The starting design is a nanobody against bacterial ribonuclease VapC. Its CDR1 and CDR3 loops rest on the target's helices and neighboring loops, while CDR2 and part of the framework hold one of those loops. The structures here are modeled, so read every effect on binding as a prediction, not a measurement.

Target sequence: MRYLLDVNALVALGLKNHEFHDRVAHWLRAEQFPPVATCSITELGFIRVLAQASAYGLSIAEARTVLLRLKKSRVMEFSYIADDQDVTYLPAWVTSAKQTTDGHLAQLARRNDAVLATLDGGIRGAFVISLSK

Starting nanobody: QVQLQESGGGLVQPGGSLRLSCAASGSTFGIFSMGWYRQAPGKQRELVAAIGNERNINYADSVKGRFTISRDNAKNTVYLQMNSLKPEDTAVYYCTALSLRDEEIYWGQGTQVTVSS

Modelled complex:
Amino acid sequence: MRYLLDVNALVALGLKNHEFHDRVAHWLRAEQFPPVATCSITELGFIRVLAQASAYGLSIAEARTVLLRLKKSRVMEFSYIADDQDVTYLPAWVTSAKQTTDGHLAQLARRNDAVLATLDGGIRGAFVISLSK
Amino acid sequence: QVQLQESGGGLVQPGGSLRLSCAASGSTFGIFSMGWYRQAPGKQRELVAAIGNERNINYADSVKGRFTISRDNAKNTVYLQMNSLKPEDTAVYYCTALSLRDEEIYWGQGTQVTVSS
């Protein structure tokens, strides 16, 4: 099973000090290090979120470096899903503005033999990573 | 959606102390970072302090050593302890929360802090 990591899972994995880092890492180990993927939207989201999180003090350039180092992991096999998906693929269950990116990513993953993986419940067609204590 | 409610602002003499509180409600699961910004009359809004967790804290240089930010996860509340206040600290203080889910910063309505004799 290949997983497209959404922004929250990608941030948790990429930041060792993130409160959910250990939970995402444990999940990946339990799955025996399945192939993972990023796409343009999740990579830009990662950089934007880290640059906006003033607590971490990262510049755009530093956030980019963190992502590139994560993608060169010797343990995790990262791939990139090119996004050629237009609005005709937006799932019918997307009925609110807040759901548009979630629906796009879930469908993009499905069309590329992957499942969207997230820490956030309520995304249709996504795998929800356990937040056990 | 995250709603933020600030409290604890007011008038204080130079050298005094205040403690600001900001309670988050709504979809608070997934709040990545919380913080405080301030805006004095005629000035741009500036970061005061931000906290991700106990090991990821950032302060503006002008408040280091005087202000302490902390977060109570059980109450979804962030605090700013402001000591040794100066007239230059007079501003409206805004609470912020960065949501990973929405990839958006939410802002409170602000609370006035006035430091004058």

Numbering is sequential along each chain, with no antibody scheme. The binder's F32 sits in a largely hydrophobic patch that includes target V11, L15 and Y56. Binder Y37, L47, A50 and N58 surround target S54, and binder R101 and E103 form salt bridges with target D120 and R48, respectively. Each step mutates the best design so far.

## Step 1: Positions 33 and 52

Binder S33 grazes target A53 and A55, and binder G52 grazes target A55 and Y56. What is the expected affinity change for S to T at position 33 with G to N at position 52?

A decrease. The variant cannot be placed reliably on the target, and neither mutation can be singled out.

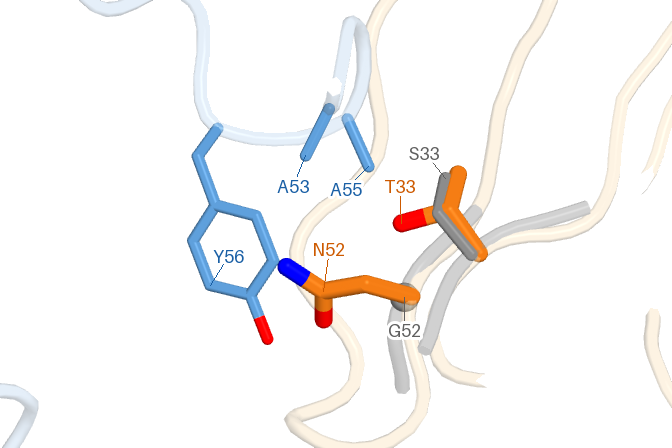
S to T at position 33 and G to N at position 52, overlaid on the earlier pose, with old side chains gray, new ones orange and target A53, A55 and Y56 blue. These views use one predicted model apiece and draw its polar contacts as dashes; the text counts only contacts that most of the models share.

## Step 2: Position 52

Is G to I at position 52, where glycine only brushes target A55 and Y56, an upgrade?

No, a predicted downgrade. No dependable pose emerges to explain it, though isoleucine may restrict a backbone that glycine leaves flexible.

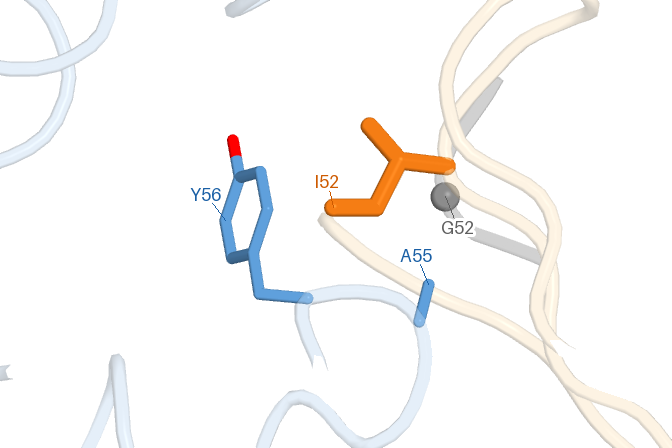
G to I at position 52, beside target A55 and Y56.

## Step 3: Positions 30 and 52

Binder G30 has no lasting target contact, and G52 has only its faint ones. Does G to L at position 30 with G to I at position 52 improve or worsen binding?

It improves predicted binding, and both mutations are kept. L30 packs against target N8 and D120, and I52 against target A55 and Y56. Only L30 separates this variant from step 2, so it accounts for the turnaround, probably by giving CDR1 another anchor. Whether I52 beats glycine alongside it is untested.

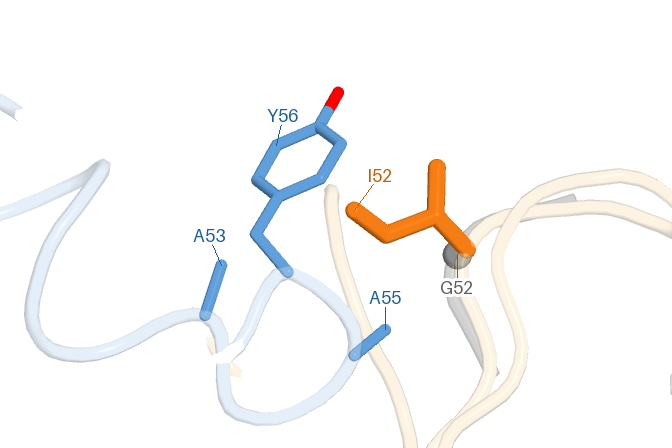
G to I at position 52, with target A53, A55 and Y56.

## Step 4: Position 55

Binder R55 makes no consistent contact with the target. What affinity change is expected for R to D at position 55?

A predicted increase, so D55 joins the best design so far. It makes no consistent contact either, leaving the gain unexplained. Longer-range electrostatics or loop shape may contribute.

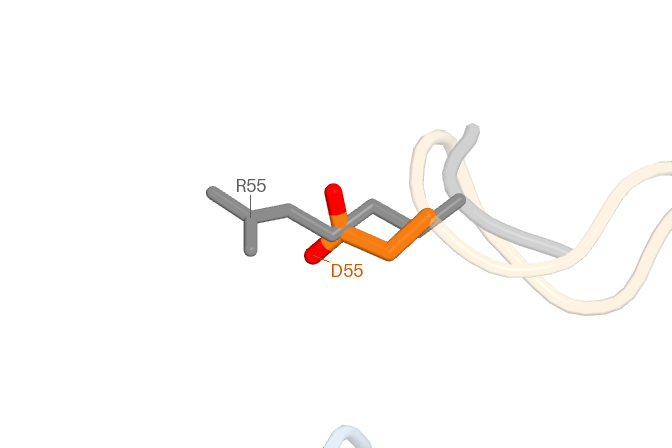
R to D at position 55, with no target residue near enough to draw.

## Step 5: Positions 31 and 100

Binder I31 skims target F20, while L100 nestles against target N8, V11, F20 and V49. Is I to M at position 31 with L to D at position 100 an upgrade?

No, a large predicted downgrade, without a reliable pose. Burying aspartate's charge in a mostly hydrophobic patch is a plausible cause, although the mutations are not tested separately.

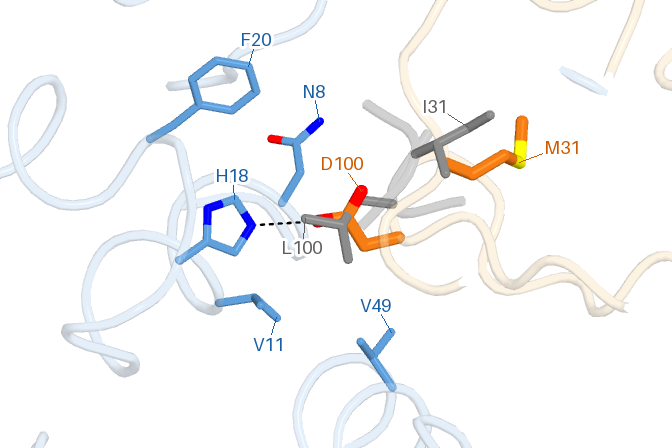
L to D at position 100 and I to M at position 31, with target N8, V11, H18, F20 and V49.

## Step 6: Position 58

Binder N58 hydrogen-bonds to the backbone of target S54 and rests against A55. Can you tell whether N to I at position 58 improves or worsens binding?

It greatly worsens modeled binding. I58 touches both residues, but its side chain cannot hydrogen-bond, which probably leaves a backbone group unsatisfied. Binder A50 also loses target S54, while L100 gains target H18.

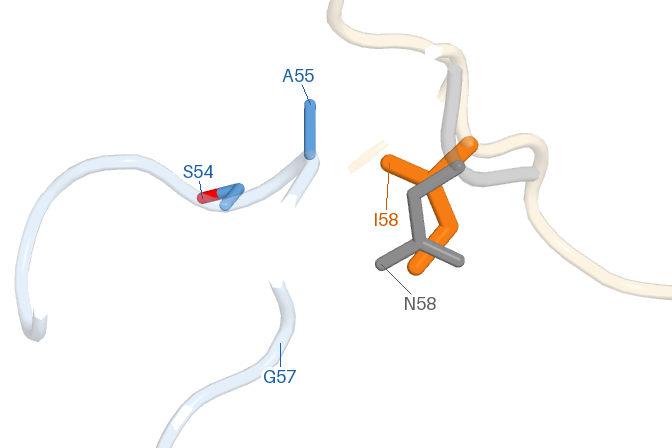
N to I at position 58, near target S54, A55 and G57.

## Step 7: Positions 56 and 58

Binder N56 leans on target Y56, and N58 holds the target's S54 backbone. What is the expected affinity change for N to F at position 56 with N to W at position 58?

A large decrease. F56 contacts target N17 and Y56, but W58 scarcely reaches target S54 and A55. Binder Y37, L47 and A50 all lose their hold on S54, suggesting that the added bulk pries this cluster away.

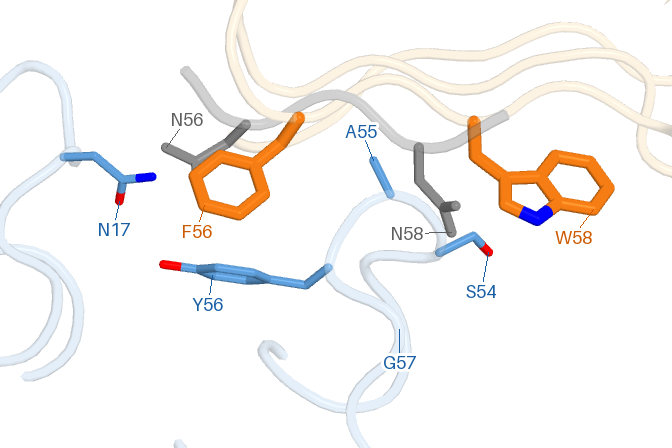
N to F at position 56 and N to W at position 58, with target N17, S54, A55 and Y56.

## Step 8: Position 50

Binder A50 lies against target S54 and A55. Is A to L at position 50 an upgrade?

No, the prediction is a steep downgrade, with no trustworthy pose. Alanine's methyl group already meets the target loop, so leucine probably has no room.

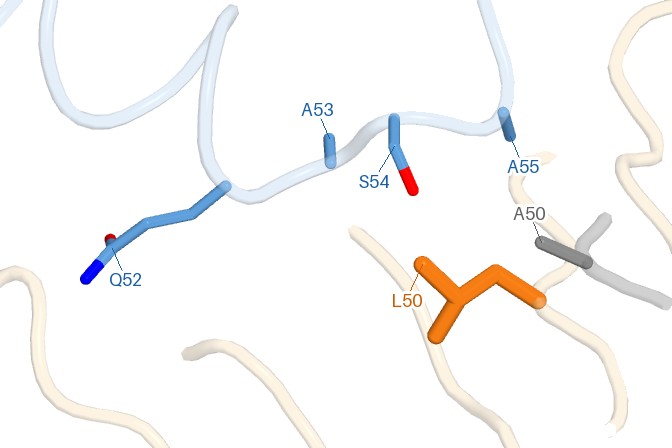
A to L at position 50, facing target Q52 through A55.

## Step 9: Position 52

Binder I52 covers target A55 and Y56. Does I to Q at position 52 improve or worsen binding?

It worsens predicted binding. Glutamine keeps contact with target Y56 and adds a hydrogen bond to it, but loses A55. The bond apparently does not repay the lost nonpolar packing and the cost of stripping water from an amide.

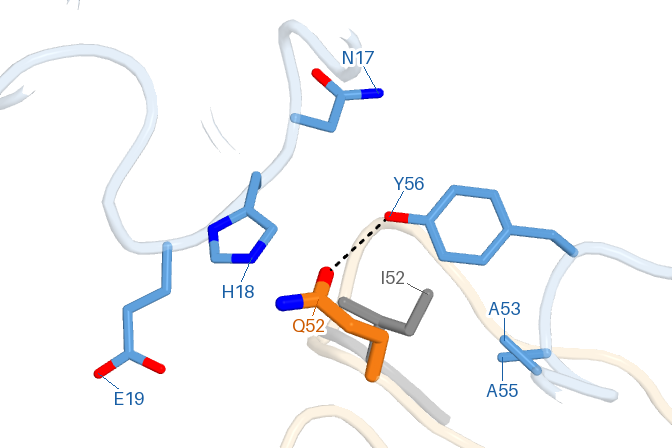
I to Q at position 52, with target residues including A55 and Y56.

## Step 10: Position 53

Binder N53 hydrogen-bonds to the backbone of target N17. What affinity change is expected for N to Q at position 53?

A predicted decrease. Q53 makes the same bond, so the contacts offer no explanation. A longer, more flexible side chain may cost more to hold still.

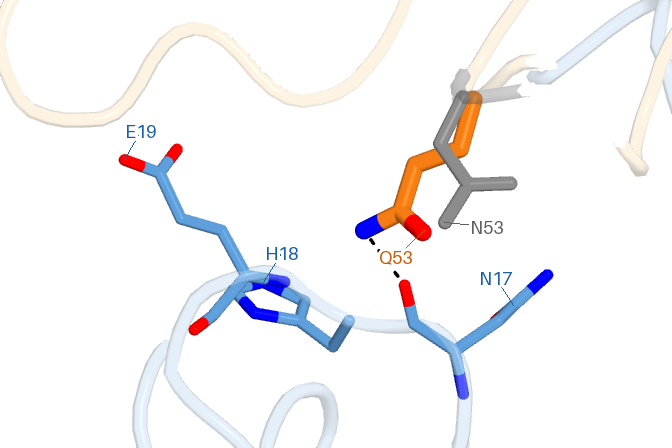
N to Q at position 53, beside target N17, H18 and E19.

## Step 11: Positions 30 and 101

Binder L30 now touches target N8, F20 and L119, and R101 forms a salt bridge with target D120. Is L to Y at position 30 with R to D at position 101 an upgrade?

No, a large computed downgrade. Y30 trades leucine's contacts for packing and a hydrogen bond with target D120, while D101 puts a negative charge near that same aspartate. Repulsion and lost packing could both contribute.

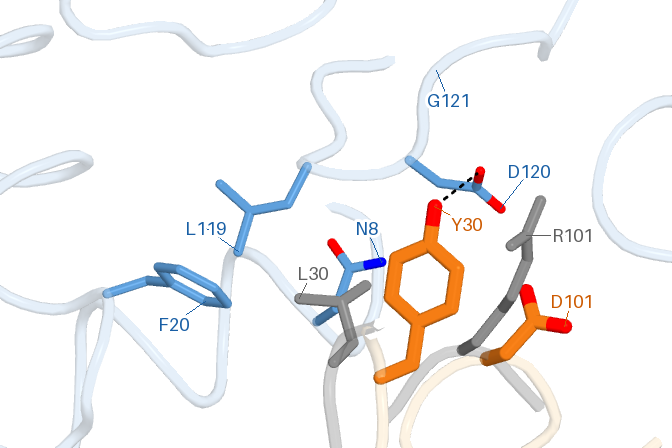
L to Y at position 30 and R to D at position 101, with target N8, F20, L119 and D120.

## Step 12: Position 33

Binder S33 makes only glancing contact with target A55. Can you tell whether S to E at position 33 improves or worsens binding?

It improves modeled binding and is carried forward. E33 packs against target A53 and S54 and hydrogen-bonds to the backbone of S54 and A55. Its carboxylate likely suits the loop's backbone NH groups. Binder E103 also gains a backbone hydrogen bond with target Q52, while F32 loses target A53.

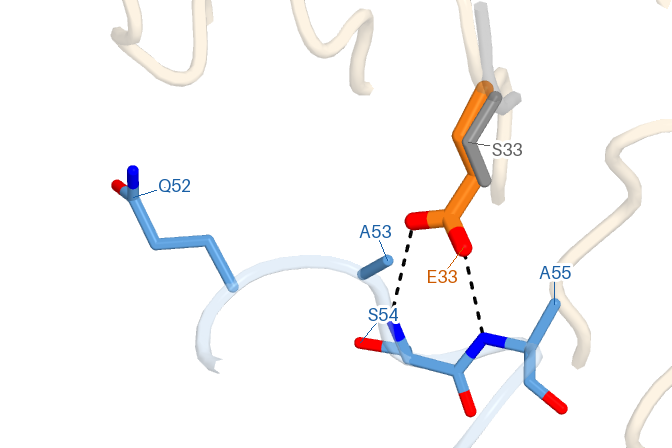
S to E at position 33, alongside target Q52 through A55.

## Step 13: Position 98

Binder L98 presses against target Q52 and A53. What is the expected affinity change for L to V at position 98?

A large decrease. V98 reaches only Q52, and binder L100 loses target F20. Valine seems too short to fill the space, and new contacts from binder F32 to target A53 and binder E103 to target G45 do not compensate.

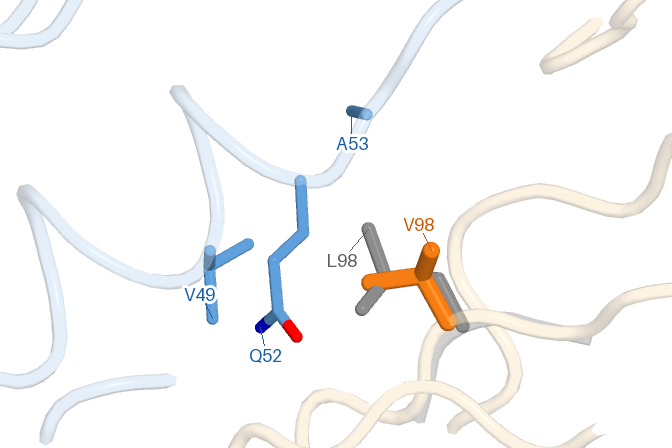
L to V at position 98, near target V49, Q52 and A53.

## Step 14: Position 33

Binder E33 bonds to the backbone of target S54 and A55. Is E to H at position 33 an upgrade?

No, a sharp predicted downgrade. H33 bonds to the same backbone and packs along target A53 through A55, while contact with target F20 passes from binder L100 to F29. These contacts hardly explain the drop; glutamate's charge or geometry may make better bonds.

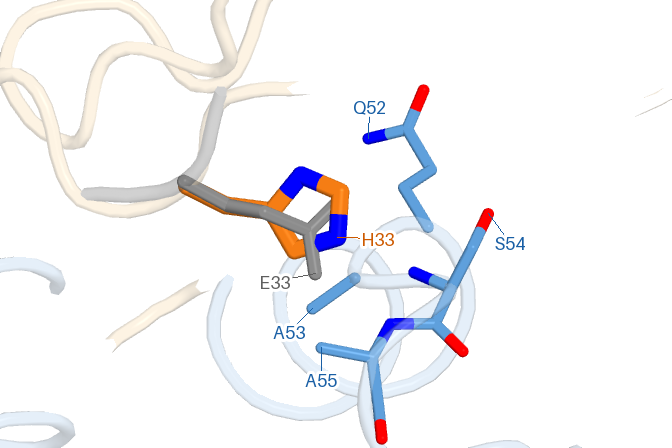
E to H at position 33, with target Q52 through A55.

## Step 15: Position 33

Does E to K at position 33, where glutamate lies along target A53 through A55, improve or worsen binding?

It greatly worsens predicted binding, and no convincing pose is found. Lysine's positive tip cannot accept hydrogen bonds, so it probably suits those backbone NH groups poorly.

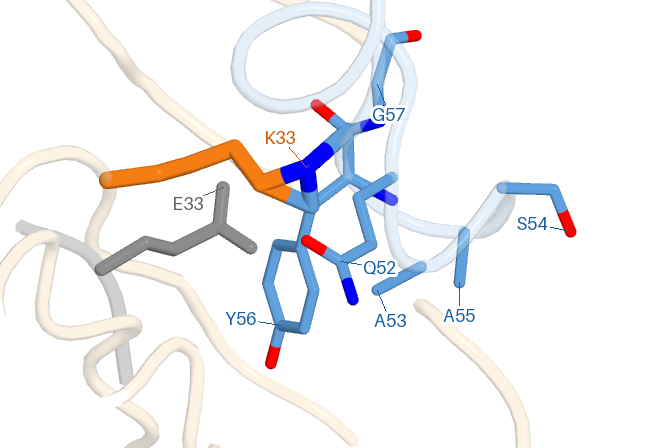
E to K at position 33, with target Q52 through G57.

## Step 16: Positions 33 and 52

Binder E33 holds the backbone of target S54 and A55, and I52 rests on target A55 and Y56. What affinity change is expected for E to M at position 33 with I to W at position 52?

A large predicted decrease. The pose shifts: M33 meets target A53 and Y56, W52 meets target L58, and binder Y37 moves its hydrogen bond from target S54 to the A55 backbone. Binder F29 and F32 lose target L119 and Y56, respectively. Lost backbone bonds and extra bulk may together displace the nanobody.

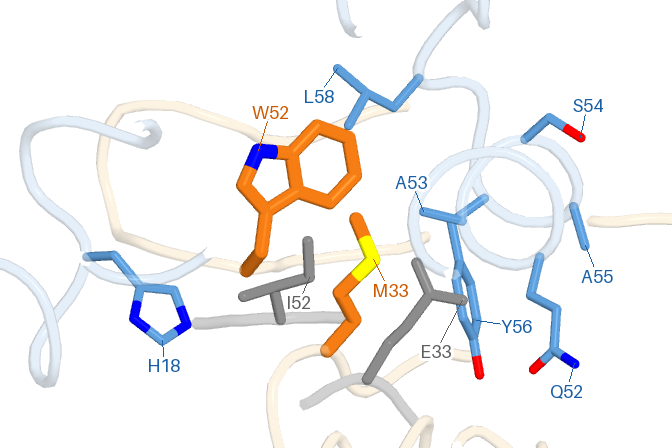
E to M at position 33 and I to W at position 52, with target A53 through Y56 and L58.

## The resulting design

The best design overall carries G to L at position 30, S to E at position 33, G to I at position 52 and R to D at position 55. It is predicted to bind far better than the start, with a confidently modeled interface.

Final nanobody: QVQLQESGGGLVQPGGSLRLSCAASGSTFLIFEMGWYRQAPGKQRELVAAIINEDNINYADSVKGRFTISRDNAKNTVYLQMNSLKPEDTAVYYCTALSLRDEEIYWGQGTQVTVSS

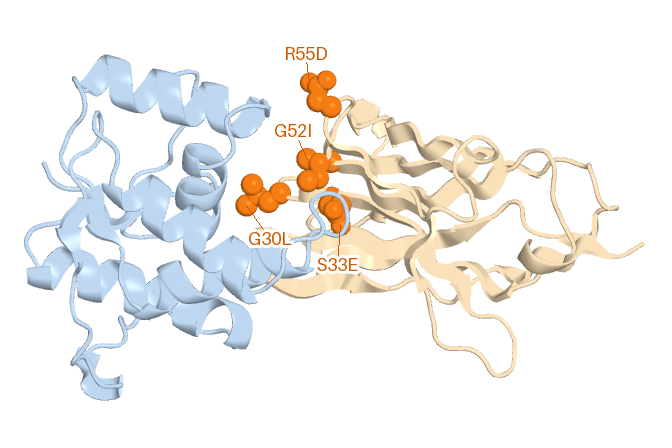
The final complex, with the target pale blue, the binder pale orange and the mutated side chains as orange spheres.

The predictions favor a close fit around the target's Q52 to Y56 stretch. On the binder, that means E33 and N58 for backbone hydrogen bonds, Y37 and L47 against target S54, a small A50, and nonpolar I52 and L98. Elsewhere they favor hydrophobic L30, F32 and L100 around target V11 and F20, a short amide at 53, and aspartate over arginine at 55. Binder R101 pairs with target D102 and D120, and binder E103 with target R48.

They disfavor extra bulk at 50, hydrophobic replacements at 58, a shorter side chain at 98, and histidine or lysine at 33. Negative charge at 100 or 101 also looks unfavorable, though that evidence comes only from paired mutations.